Biochemist: The target is the cell division protein BolA from Gammaproteobacteria.

Target sequence: MNAAEIQNLLSSAIADAAHIAVEGDGGKFNVTIVHPAFETLRPVAKQQMVYGPLQPHIASGAIHAVSMRTLTPEEWRKMKLFG

Starting antibody Fv: VH: QVQLVQSGAEVKKPGSSVKVSCKASGGSISWDPTSWVRQAPGQGLEWMGWINLFLDSINYAQKFQGRVIITADESSNTAYMELNSLKSEDTAVYYCAKQEQPDYSSGRSDFIYGLNIWGQGTMVTVSS VL: DIVLTQTPLSLPVSLGDQASISCRSSQSLLHEEGLTFLHWYLQKPGQSPKLLIYKVSNRFSGVPDRFSGSGSGTDFTLKISRVEAEDLGVYFCSQLSLPRLITFGAGTKLELK

The two are predicted to dock like this:
């Protein structure tokens, strides 16, 4: 499974994301999701939003490891400015 | 936690170039910016520039503009700093340092924006 | 470039003393969203610098509560309430400004009398 397929999967499963970026290969991927709901979601709920759509592919071994960043739109704006 | 390991010490002649490597482990070189900071013997810290591959952004301090080239290679998880037209004033320890953000998935949201991970330093000596 | 001026450049102390280090910026570090990226680092002899205080007053992980930072605008202070031997070294302030430019103060050497 490649980064583009994961990005399509997440884009289809997660409504109203302001930004989704997926990097990586070889079954190891870095996921960045910008979503307004992250201002109020508890950590477990943020993780479930990202892992939920990916779980069948993690279970099958098509995805070996996922690292994630769950950003609010304001956190994303600051990252673009300050890094 | 991310760790940064730099290449070994170098001795260079004036007018030559040096390229220092900074290999990251425990995290991706592409996710957070990598800065290069130097320190001449007995002197203070001097920021040279930084790279953020995720944002496709590179910036250099004005003093080094035109002499420094900062790059990174995602496949080897390594950042590089090349300094050209070396002078004796360039004798220094060169550090790579990362501006690592907290793990957002754990509910941490306090962005640091400081250099919280440092390499061990690379001594570059420029002498004739 | 933003210039950071640290005073004093050398601060001799006895263990147990309170220490105070000043950092003054050539221009305001207040960002339009109320953020101020003024940081403090400690470099012990033979070591790489380590982050102590970020965004004026926030202690980085593992930093003892005897360290505190304060200030706003152009004037900032690092205080150590009771100096311990492990606190000796050189303290640097730094700032992050737009577009992603970092500068450092010249350093303050905290040393035994």
């Amino acid at each position: 499974m490649n980064a583009a397929e994961i990005q399509n999967l997440l884009s289809s499963a997660i409504a109203d994301a302001a930004h989704i970026a997926v990097e990586g290969d070889g079954g190891k991927f870095n996921v960045t999701i910008v979503h307004p709901a992250f201002e109020t979601l508890r950590p477990v709920a943020k993780q479930q939003m990202v892992y939920g759509p990916l779980q069948p592919h993690i279970a099958s071994g098509a995805i070996h490891a996922v690292s994630m960043r769950t950003l609010t739109p304001e956190e994303w704006r600051k990252m673009k400015l300050f890094g | 936690q991310v760790q940064l390991v730099q290449s070994g010490a170098e001795v260079k002649k004036p007018g030559s170039s040096v390229k220092v490597s900074c290999k990251a482990s425990g995290g991706s070189i592409s996710w957070d910016p990598t800065s290069w900071v130097r320190q001449a013997p007995g002197q203070g810290l001097e920021w040279m520039g930084w790279i953020n591959l995720f944002l496709d952004s590179i910036n250099y301090a004005q003093k080094f503009q035109g002499r420094v080239i900062i790059t990174a290679d995602e496949s080897s998880n390594t950042a590089y700093m090349e300094l050209n037209s070396l002078k004796s004033e360039d004798t220094a320890v060169y550090y790579c340092a990362k501006q690592e953000q907290p793990d957002y998935s754990s509910g941490r949201s306090d962005f640091i924006y400081g250099l919280n991970i440092w390499g061990q330093g690379t001594m570059v000596t420029v002498s004739s | 470039d933003i210039v950071l001026t640290q005073t004093p450049l050398s601060l001799p102390v006895s263990l147990g003393d309170q220490a105070s280090i000043s950092c003054r910026s050539s221009q305001s570090l207040l960002h339009e969203e109320g953020l101020t990226f003024l940081h403090w680092y400690l470099q012990k002899p033979g070591q790489s610098p380590k982050l102590l205080i970020y965004k004026v007053s926030n202690r980085f992980s593992g930093v003892p509560d005897r360290f505190s930072g304060s200030g706003s605008g152009t004037d900032f202070t690092l205080k150590i309430s009771r100096v311990e031997a492990e606190d000796l070294g050189v303290y640097f302030c730094s700032q992050l400004s737009l577009p992603r430019l970092i500068t450092f103060g010249a350093g303050t050497k905290l040393e035994l009398k």

Structural biologist: Every structure and every effect discussed here is a computed prediction, with nothing measured.

Biochemist: Numbering sequentially along each chain, with H: and L: for the antibody's heavy and light chains and no prefix for the target, what does H:p.Pro33Val do?

Structural biologist: H:Pro33, in CDR-H1, rests against Gly83, the target's last residue. With valine, predicted affinity falls sharply, and no reliable binding pose emerges. Proline's ring restrains the backbone, so it may hold the loop in shape. The starting design remains our template, the best design so far.

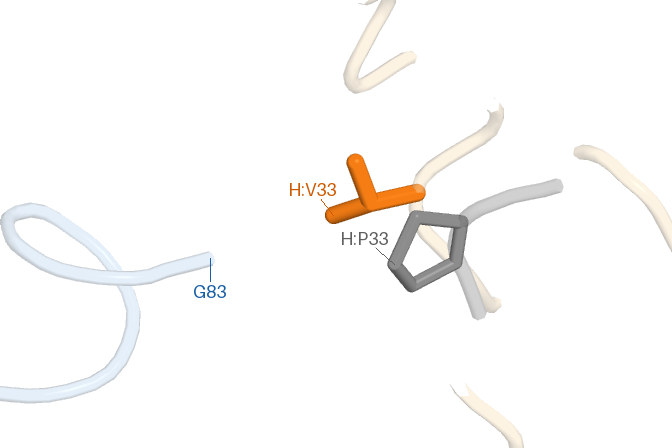
H:p.Pro33Val beside Gly83, with the old side chain in gray, the new one in orange and target residues in blue. Throughout, dashed lines are the polar contacts of just the one model drawn; a bond that most other predictions lack is treated as absent in the text.

Biochemist: What about H:p.Phe54Trp together with L:p.Leu35Phe?

Structural biologist: H:Phe54, in CDR-H2, lies against Ala21, Thr32, Trp76 and Met79, where the target's sheet meets a helix. L:Leu35, in CDR-L1, touches Lys78. The modelled interaction gets much weaker, with no dependable pose, and the pair is dropped. Both replacements are bulkier, so crowding is plausible, but either could be responsible.

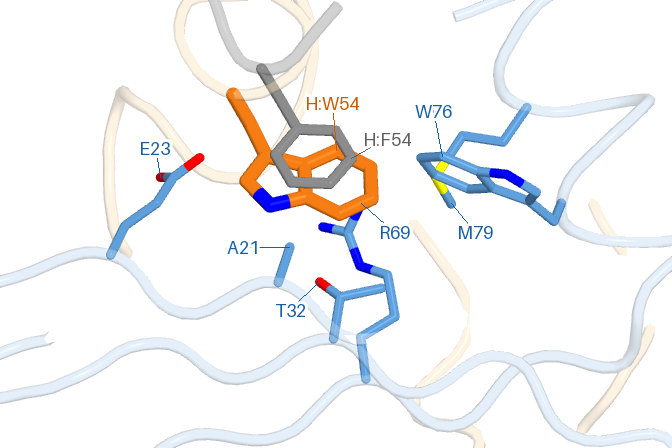
H:p.Phe54Trp among Ala21, Thr32, Trp76 and Met79.

Biochemist: The next variant combines H:p.Ser105Gly, L:p.Glu33Asp and L:p.Phe37Leu.

Structural biologist: H:Ser105, in CDR-H3, touches Gln47 and Met68, and its backbone hydrogen-bonds to Gln47. In CDR-L1, L:Glu33 forms a salt bridge with Arg77 while sitting near the like-charged Glu74, and L:Phe37 contacts Phe82. Predicted affinity decreases greatly, so the template stays. The complex is too uncertain for reading contacts. All three side chains shrink, which might loosen the fit, but their effects cannot be separated.

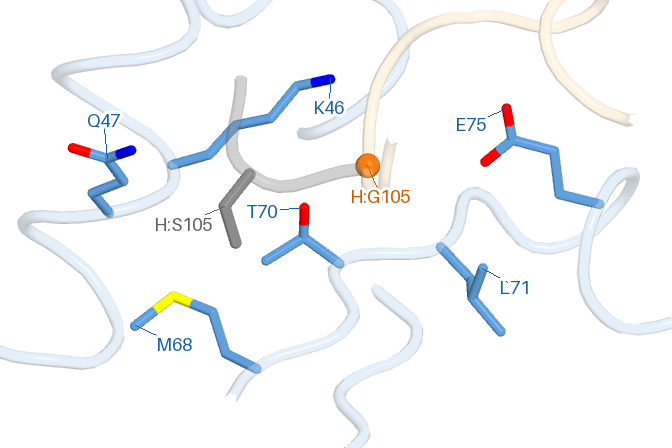
H:p.Ser105Gly overlaid on the template's pose, near Lys46, Gln47 and Met68.

Biochemist: And L:p.Phe37Trp alone?

Structural biologist: That swaps the ring lying against Phe82 for a larger one. Predicted affinity is essentially unchanged, and the mutation is not kept. Tryptophan still meets Phe82. Nearby, H:Tyr113 picks up Gly83, while H:Pro33 and H:Gln101 lose it. The extra bulk seems to reshuffle contacts without a net gain.

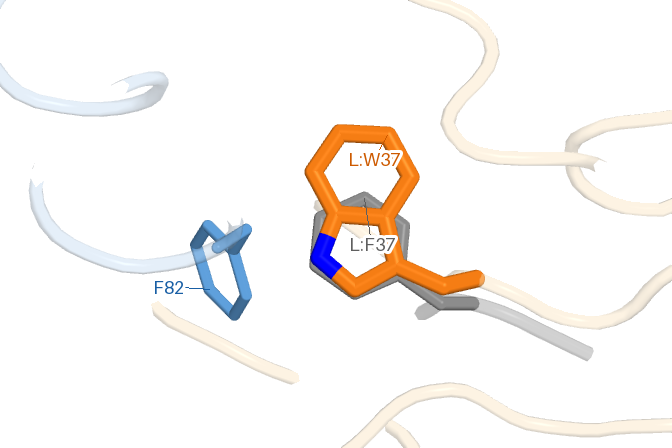
L:p.Phe37Trp next to Phe82.

Biochemist: How does H:p.Trp31Gln fare?

Structural biologist: H:Trp31, in CDR-H1, covers Asn30, Ser67, Met68 and Arg69 on the sheet, with a backbone hydrogen bond to Arg69. The modelled interaction stays about as strong, and the template keeps tryptophan. Glutamine retains the backbone bond and the packing on Asn30 and Arg69. It gives up Ser67 and Met68 but adds hydrogen bonds to Glu23 and Arg69. On this fairly polar surface, those bonds apparently compensate for the lost ring.

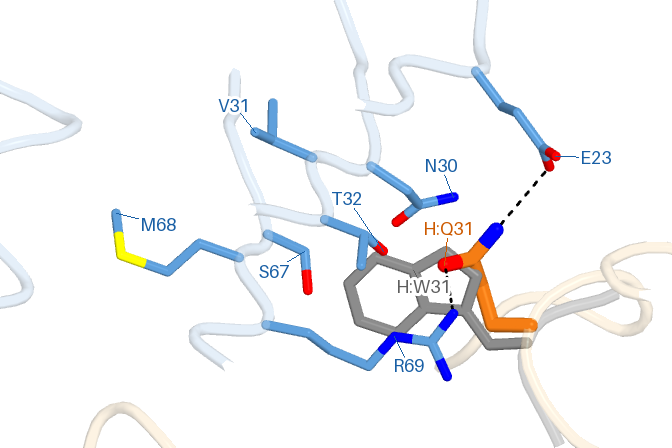
H:p.Trp31Gln near Glu23, Asn30, Ser67, Met68 and Arg69.

Biochemist: What happens with H:p.Trp50Arg?

Structural biologist: H:Trp50, in CDR-H2, sits against Gly83. Predicted affinity rises, and this variant becomes the template. Arginine hydrogen-bonds to the backbone of Phe82 and Gly83. H:Leu55 and L:Arg100 also reach Gly83, while H:Gln99 and H:Gln101 lose their bonds to it. Glycine offers a ring little to pack on, whereas exposed backbone oxygens at a chain end probably suit a positively charged hydrogen-bond donor.

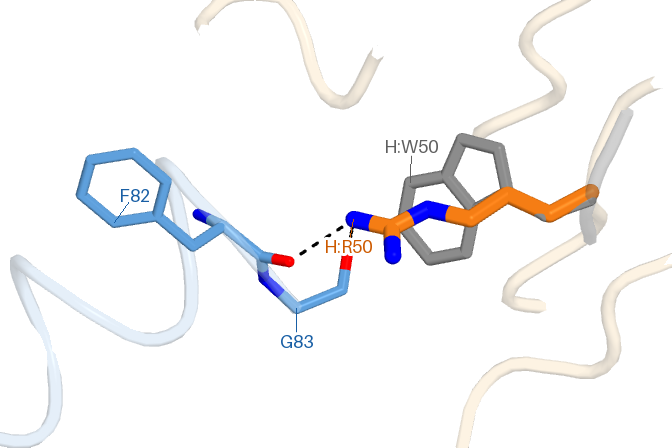
H:p.Trp50Arg with Phe82 and Gly83.

Biochemist: On that template, what about H:p.Tyr113Ser with L:p.Glu33Leu?

Structural biologist: H:Tyr113, in CDR-H3, leans on Phe82, and L:Glu33 still pairs with Arg77, close to Glu74. The modelled interaction gets weaker, so neither is adopted. Serine makes no consistent contact, leucine only grazes Arg77, and H:Phe111 loses Glu75. Giving up both an aromatic contact and a salt bridge likely outweighs relieving the repulsion from Glu74, though each mutation's share is unknown.

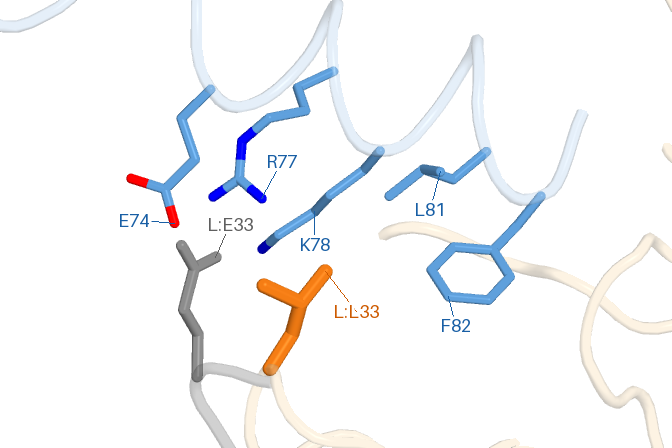
L:p.Glu33Leu near Glu74, Arg77 and Lys78.

Biochemist: Take H:p.Leu55Tyr plus H:p.Ser109His.

Structural biologist: H:Leu55, in CDR-H2, nestles against Trp76, Met79, Lys80 and Gly83, while H:Ser109, in CDR-H3, just brushes Glu75. Predicted affinity decreases, and the template stands. Tyrosine keeps the helix contacts and bonds to the Lys80 backbone, but loses Gly83. Histidine bonds to the Thr70 backbone and touches Leu71. The framework residue H:Glu74 also comes near Glu23, a like charge. With new hydrogen bonds at both mutated sites, the contacts do not readily explain the decline.

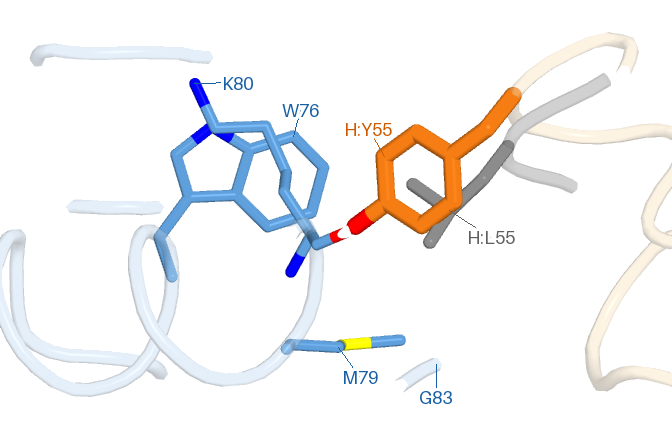
H:p.Leu55Tyr beside Trp76, Met79, Lys80 and Gly83.

Biochemist: And H:p.Leu55Arg with H:p.Arg108Asn?

Structural biologist: The leucine occupies that same largely greasy patch, and H:Arg108, in CDR-H3, has only a glancing contact with Glu75. Predicted affinity falls steeply, no trustworthy pose remains, and both are discarded. A positive charge may be unwelcome beside Trp76, Met79 and Lys80. Removing one near Glu75 could also matter.

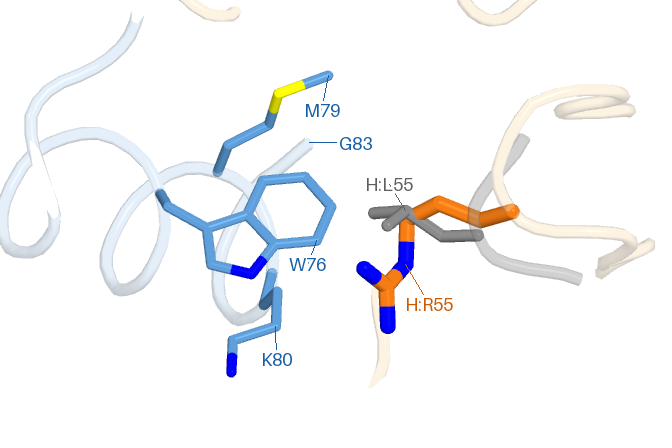
H:p.Leu55Arg with Trp76, Met79, Lys80 and Gly83.

Biochemist: What does L:p.Leu98Trp do?

Structural biologist: L:Leu98, in CDR-L3, contacts both Leu81 and Phe82 at the end of the helix. The modelled interaction gets weaker, so leucine stays. Tryptophan touches Leu81 but no longer Phe82, suggesting that the rigid ring cannot settle against both as leucine does.

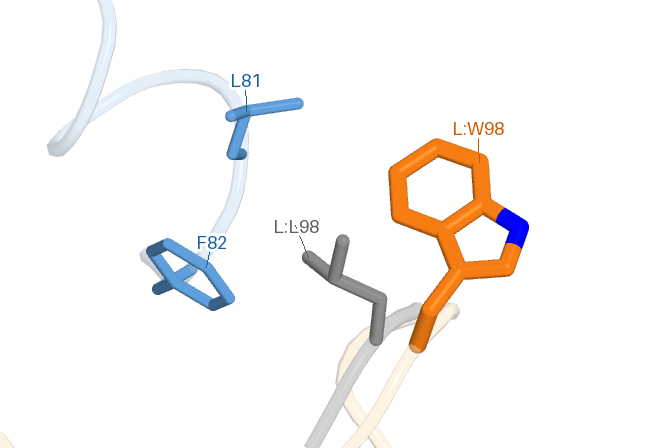
L:p.Leu98Trp beside Leu81 and Phe82.

Biochemist: Now consider H:p.Ser28Pro, H:p.Tyr113Phe and L:p.Phe37Leu together.

Structural biologist: H:Ser28, in CDR-H1, skims Asn30, and both aromatic residues touch Phe82. Predicted affinity increases, and all three enter the template. Proline packs against Asn30, phenylalanine contacts Lys78 as well as Phe82, and leucine keeps Phe82. L:Leu35 now meets Phe82 too, while L:Arg100 loses it. A snugger nonpolar fit or a stiffer CDR-H1 could be the reason, but no mutation is isolated. L:p.Phe37Leu also appeared in the earlier triple variant, so it is evidently tolerable in the present company.

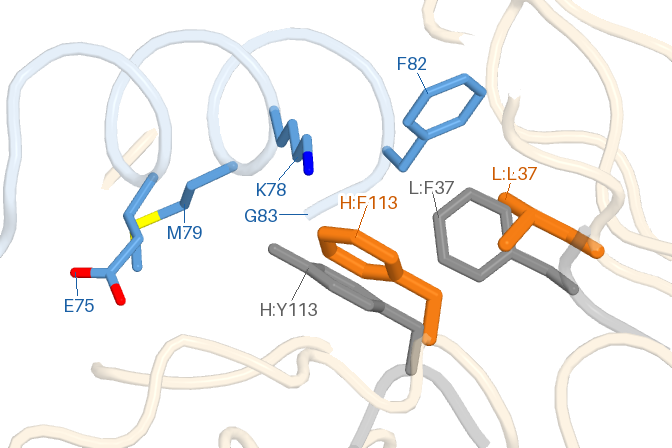
H:p.Tyr113Phe and L:p.Phe37Leu around Lys78, Met79 and Phe82.

Biochemist: What about H:p.Ser106Gly?

Structural biologist: H:Ser106, in CDR-H3, only grazes Pro43. Predicted affinity holds about level, and the template is unchanged. Glycine makes the same marginal contact, so the serine side chain probably contributes little.

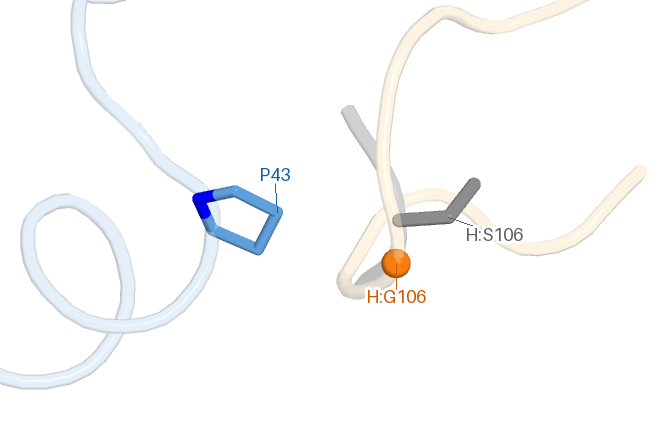
H:p.Ser106Gly near Pro43.

Biochemist: How about H:p.Ser109Tyr with L:p.Leu35Glu?

Structural biologist: In this template, H:Ser109 rests on Glu75 and L:Leu35 on Phe82. The modelled interaction gets stronger, and both mutations are carried forward. Tyrosine lies across Thr70, Leu71 and Glu75. It hydrogen-bonds to the side chain and backbone of Thr70, and its own backbone bonds to Glu75. Glutamate forms a salt bridge with Lys78 while still touching Phe82. Tyrosine seems to span a surface that serine cannot, and glutamate complements the basic helix. Either or both may account for the gain.

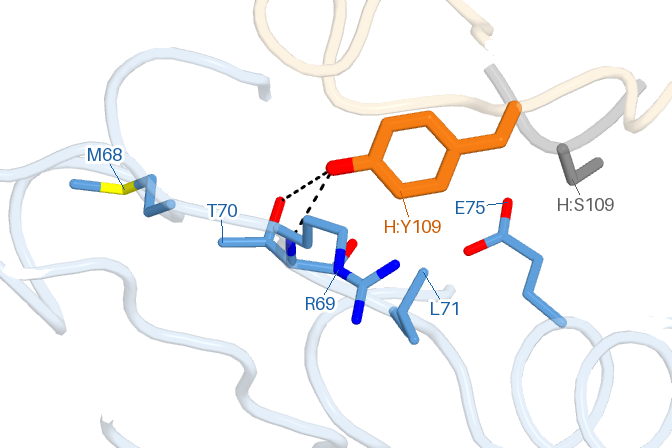
H:p.Ser109Tyr alongside Thr70, Leu71 and Glu75.

Biochemist: What comes of H:p.Gln101Leu combined with H:p.Ser106Gly?

Structural biologist: H:Gln101, in CDR-H3, has no persistent target contact at this stage, and H:Ser106 still skims Pro43. Predicted affinity falls, so the pair is set aside. Leucine and H:Phe54 each pick up Met79, and glycine stays marginal. However, H:Tyr109 loses its packing on Thr70 and its bond to that side chain, which may be the real cost.

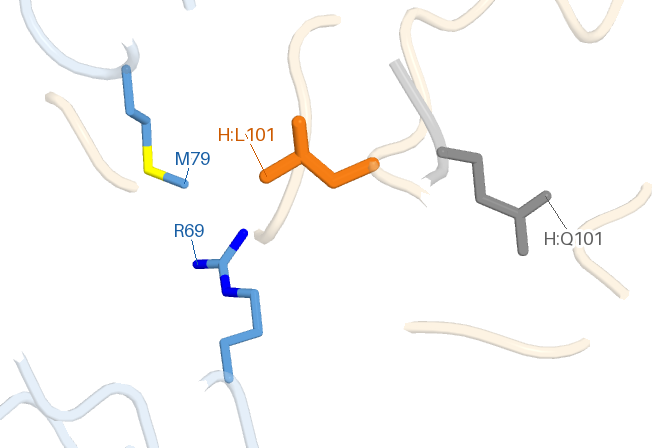
H:p.Gln101Leu near Arg69 and Met79.

Biochemist: And H:p.Gln101Leu by itself?

Structural biologist: The same noncontacting glutamine is replaced, with H:Ser106 left in place. Again predicted affinity decreases, and glutamine is retained. Leucine makes no lasting contact here, and H:Tyr109 loses the same Thr70 contacts. This mutation is therefore enough to cause a decline, perhaps because glutamine helps shape the loop that presents the tyrosine.

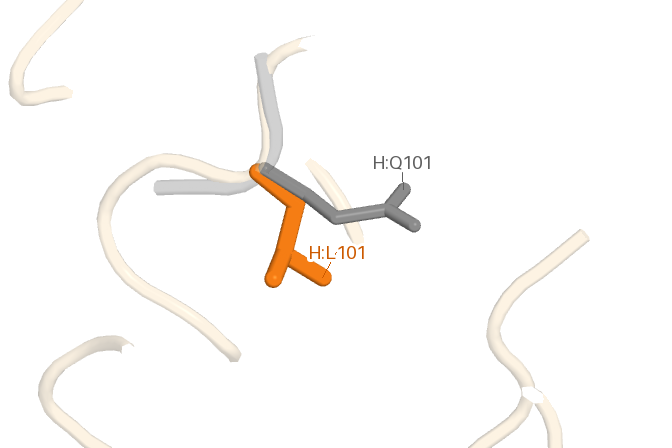
H:p.Gln101Leu, with no target residue close enough to be drawn.

Biochemist: What about L:p.Glu32Ser?

Structural biologist: L:Glu32, in CDR-L1, makes no consistent contact with the target. The modelled interaction is much the same, and the template stays. Serine does not engage the target either, so this position appears peripheral.

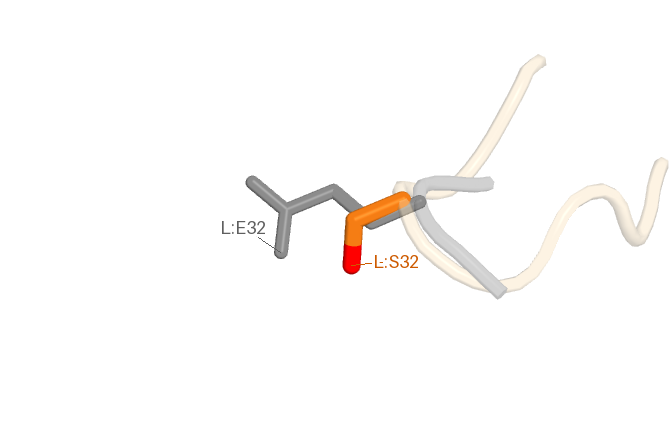
L:p.Glu32Ser, with no target residue near enough to show.

Biochemist: Which design is best overall?

Structural biologist: The one carrying H:p.Ser28Pro, H:p.Trp50Arg, H:p.Ser109Tyr, H:p.Tyr113Phe, L:p.Leu35Glu and L:p.Phe37Leu. Its predicted affinity is far above that of the starting design, and its interface is modelled with confidence.

Final sequences: VH: QVQLVQSGAEVKKPGSSVKVSCKASGGPISWDPTSWVRQAPGQGLEWMGRINLFLDSINYAQKFQGRVIITADESSNTAYMELNSLKSEDTAVYYCAKQEQPDYSSGRYDFIFGLNIWGQGTMVTVSS VL: DIVLTQTPLSLPVSLGDQASISCRSSQSLLHEEGETLLHWYLQKPGQSPKLLIYKVSNRFSGVPDRFSGSGSGTDFTLKISRVEAEDLGVYFCSQLSLPRLITFGAGTKLELK

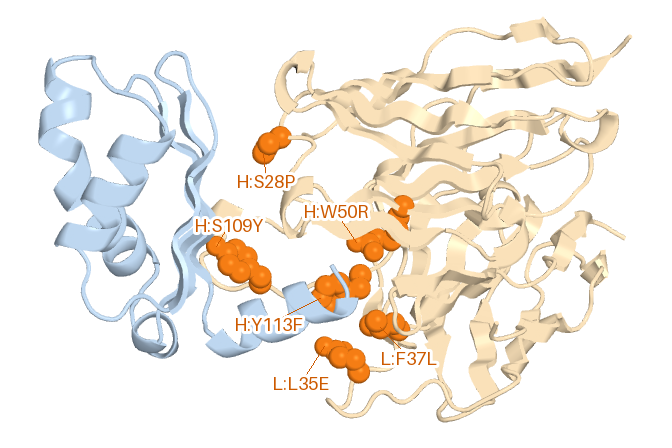
The whole final complex, with the target in pale blue, the binder in pale orange and side chains that differ from the start as orange spheres.

Biochemist: So what does this target want from a binder?

Structural biologist: The predictions favor a close grip on its final helix and tail. Phe82 is surrounded by largely nonpolar contacts from H:Phe113, L:His31, L:Leu37, L:Leu96 and L:Leu98. The backbone from Lys80 to Gly83 suits hydrogen-bond donors, namely H:Arg50, H:Gln99 and L:Arg100, and H:Arg50 is the one gain traced to a single mutation. The patch around Trp76 takes the hydrophobic H:Phe54 and H:Leu55.

Toward the edges, the predictions favor acidic residues facing Arg77 and Lys78, at L:33 and L:35, and a tyrosine at H:109 reaching Thr70, Leu71 and Glu75, although that evidence comes from combined mutations. The sheet around Asn30 and Arg69 accepts either tryptophan or glutamine at H:31, while H:106 and L:32 look tolerant.

They argue against valine in place of H:Pro33, leucine in place of H:Gln101 and tryptophan in place of L:Leu98. More tentatively, they discourage enlarging H:Phe54, putting tyrosine or arginine at H:55, or removing the ring at H:113.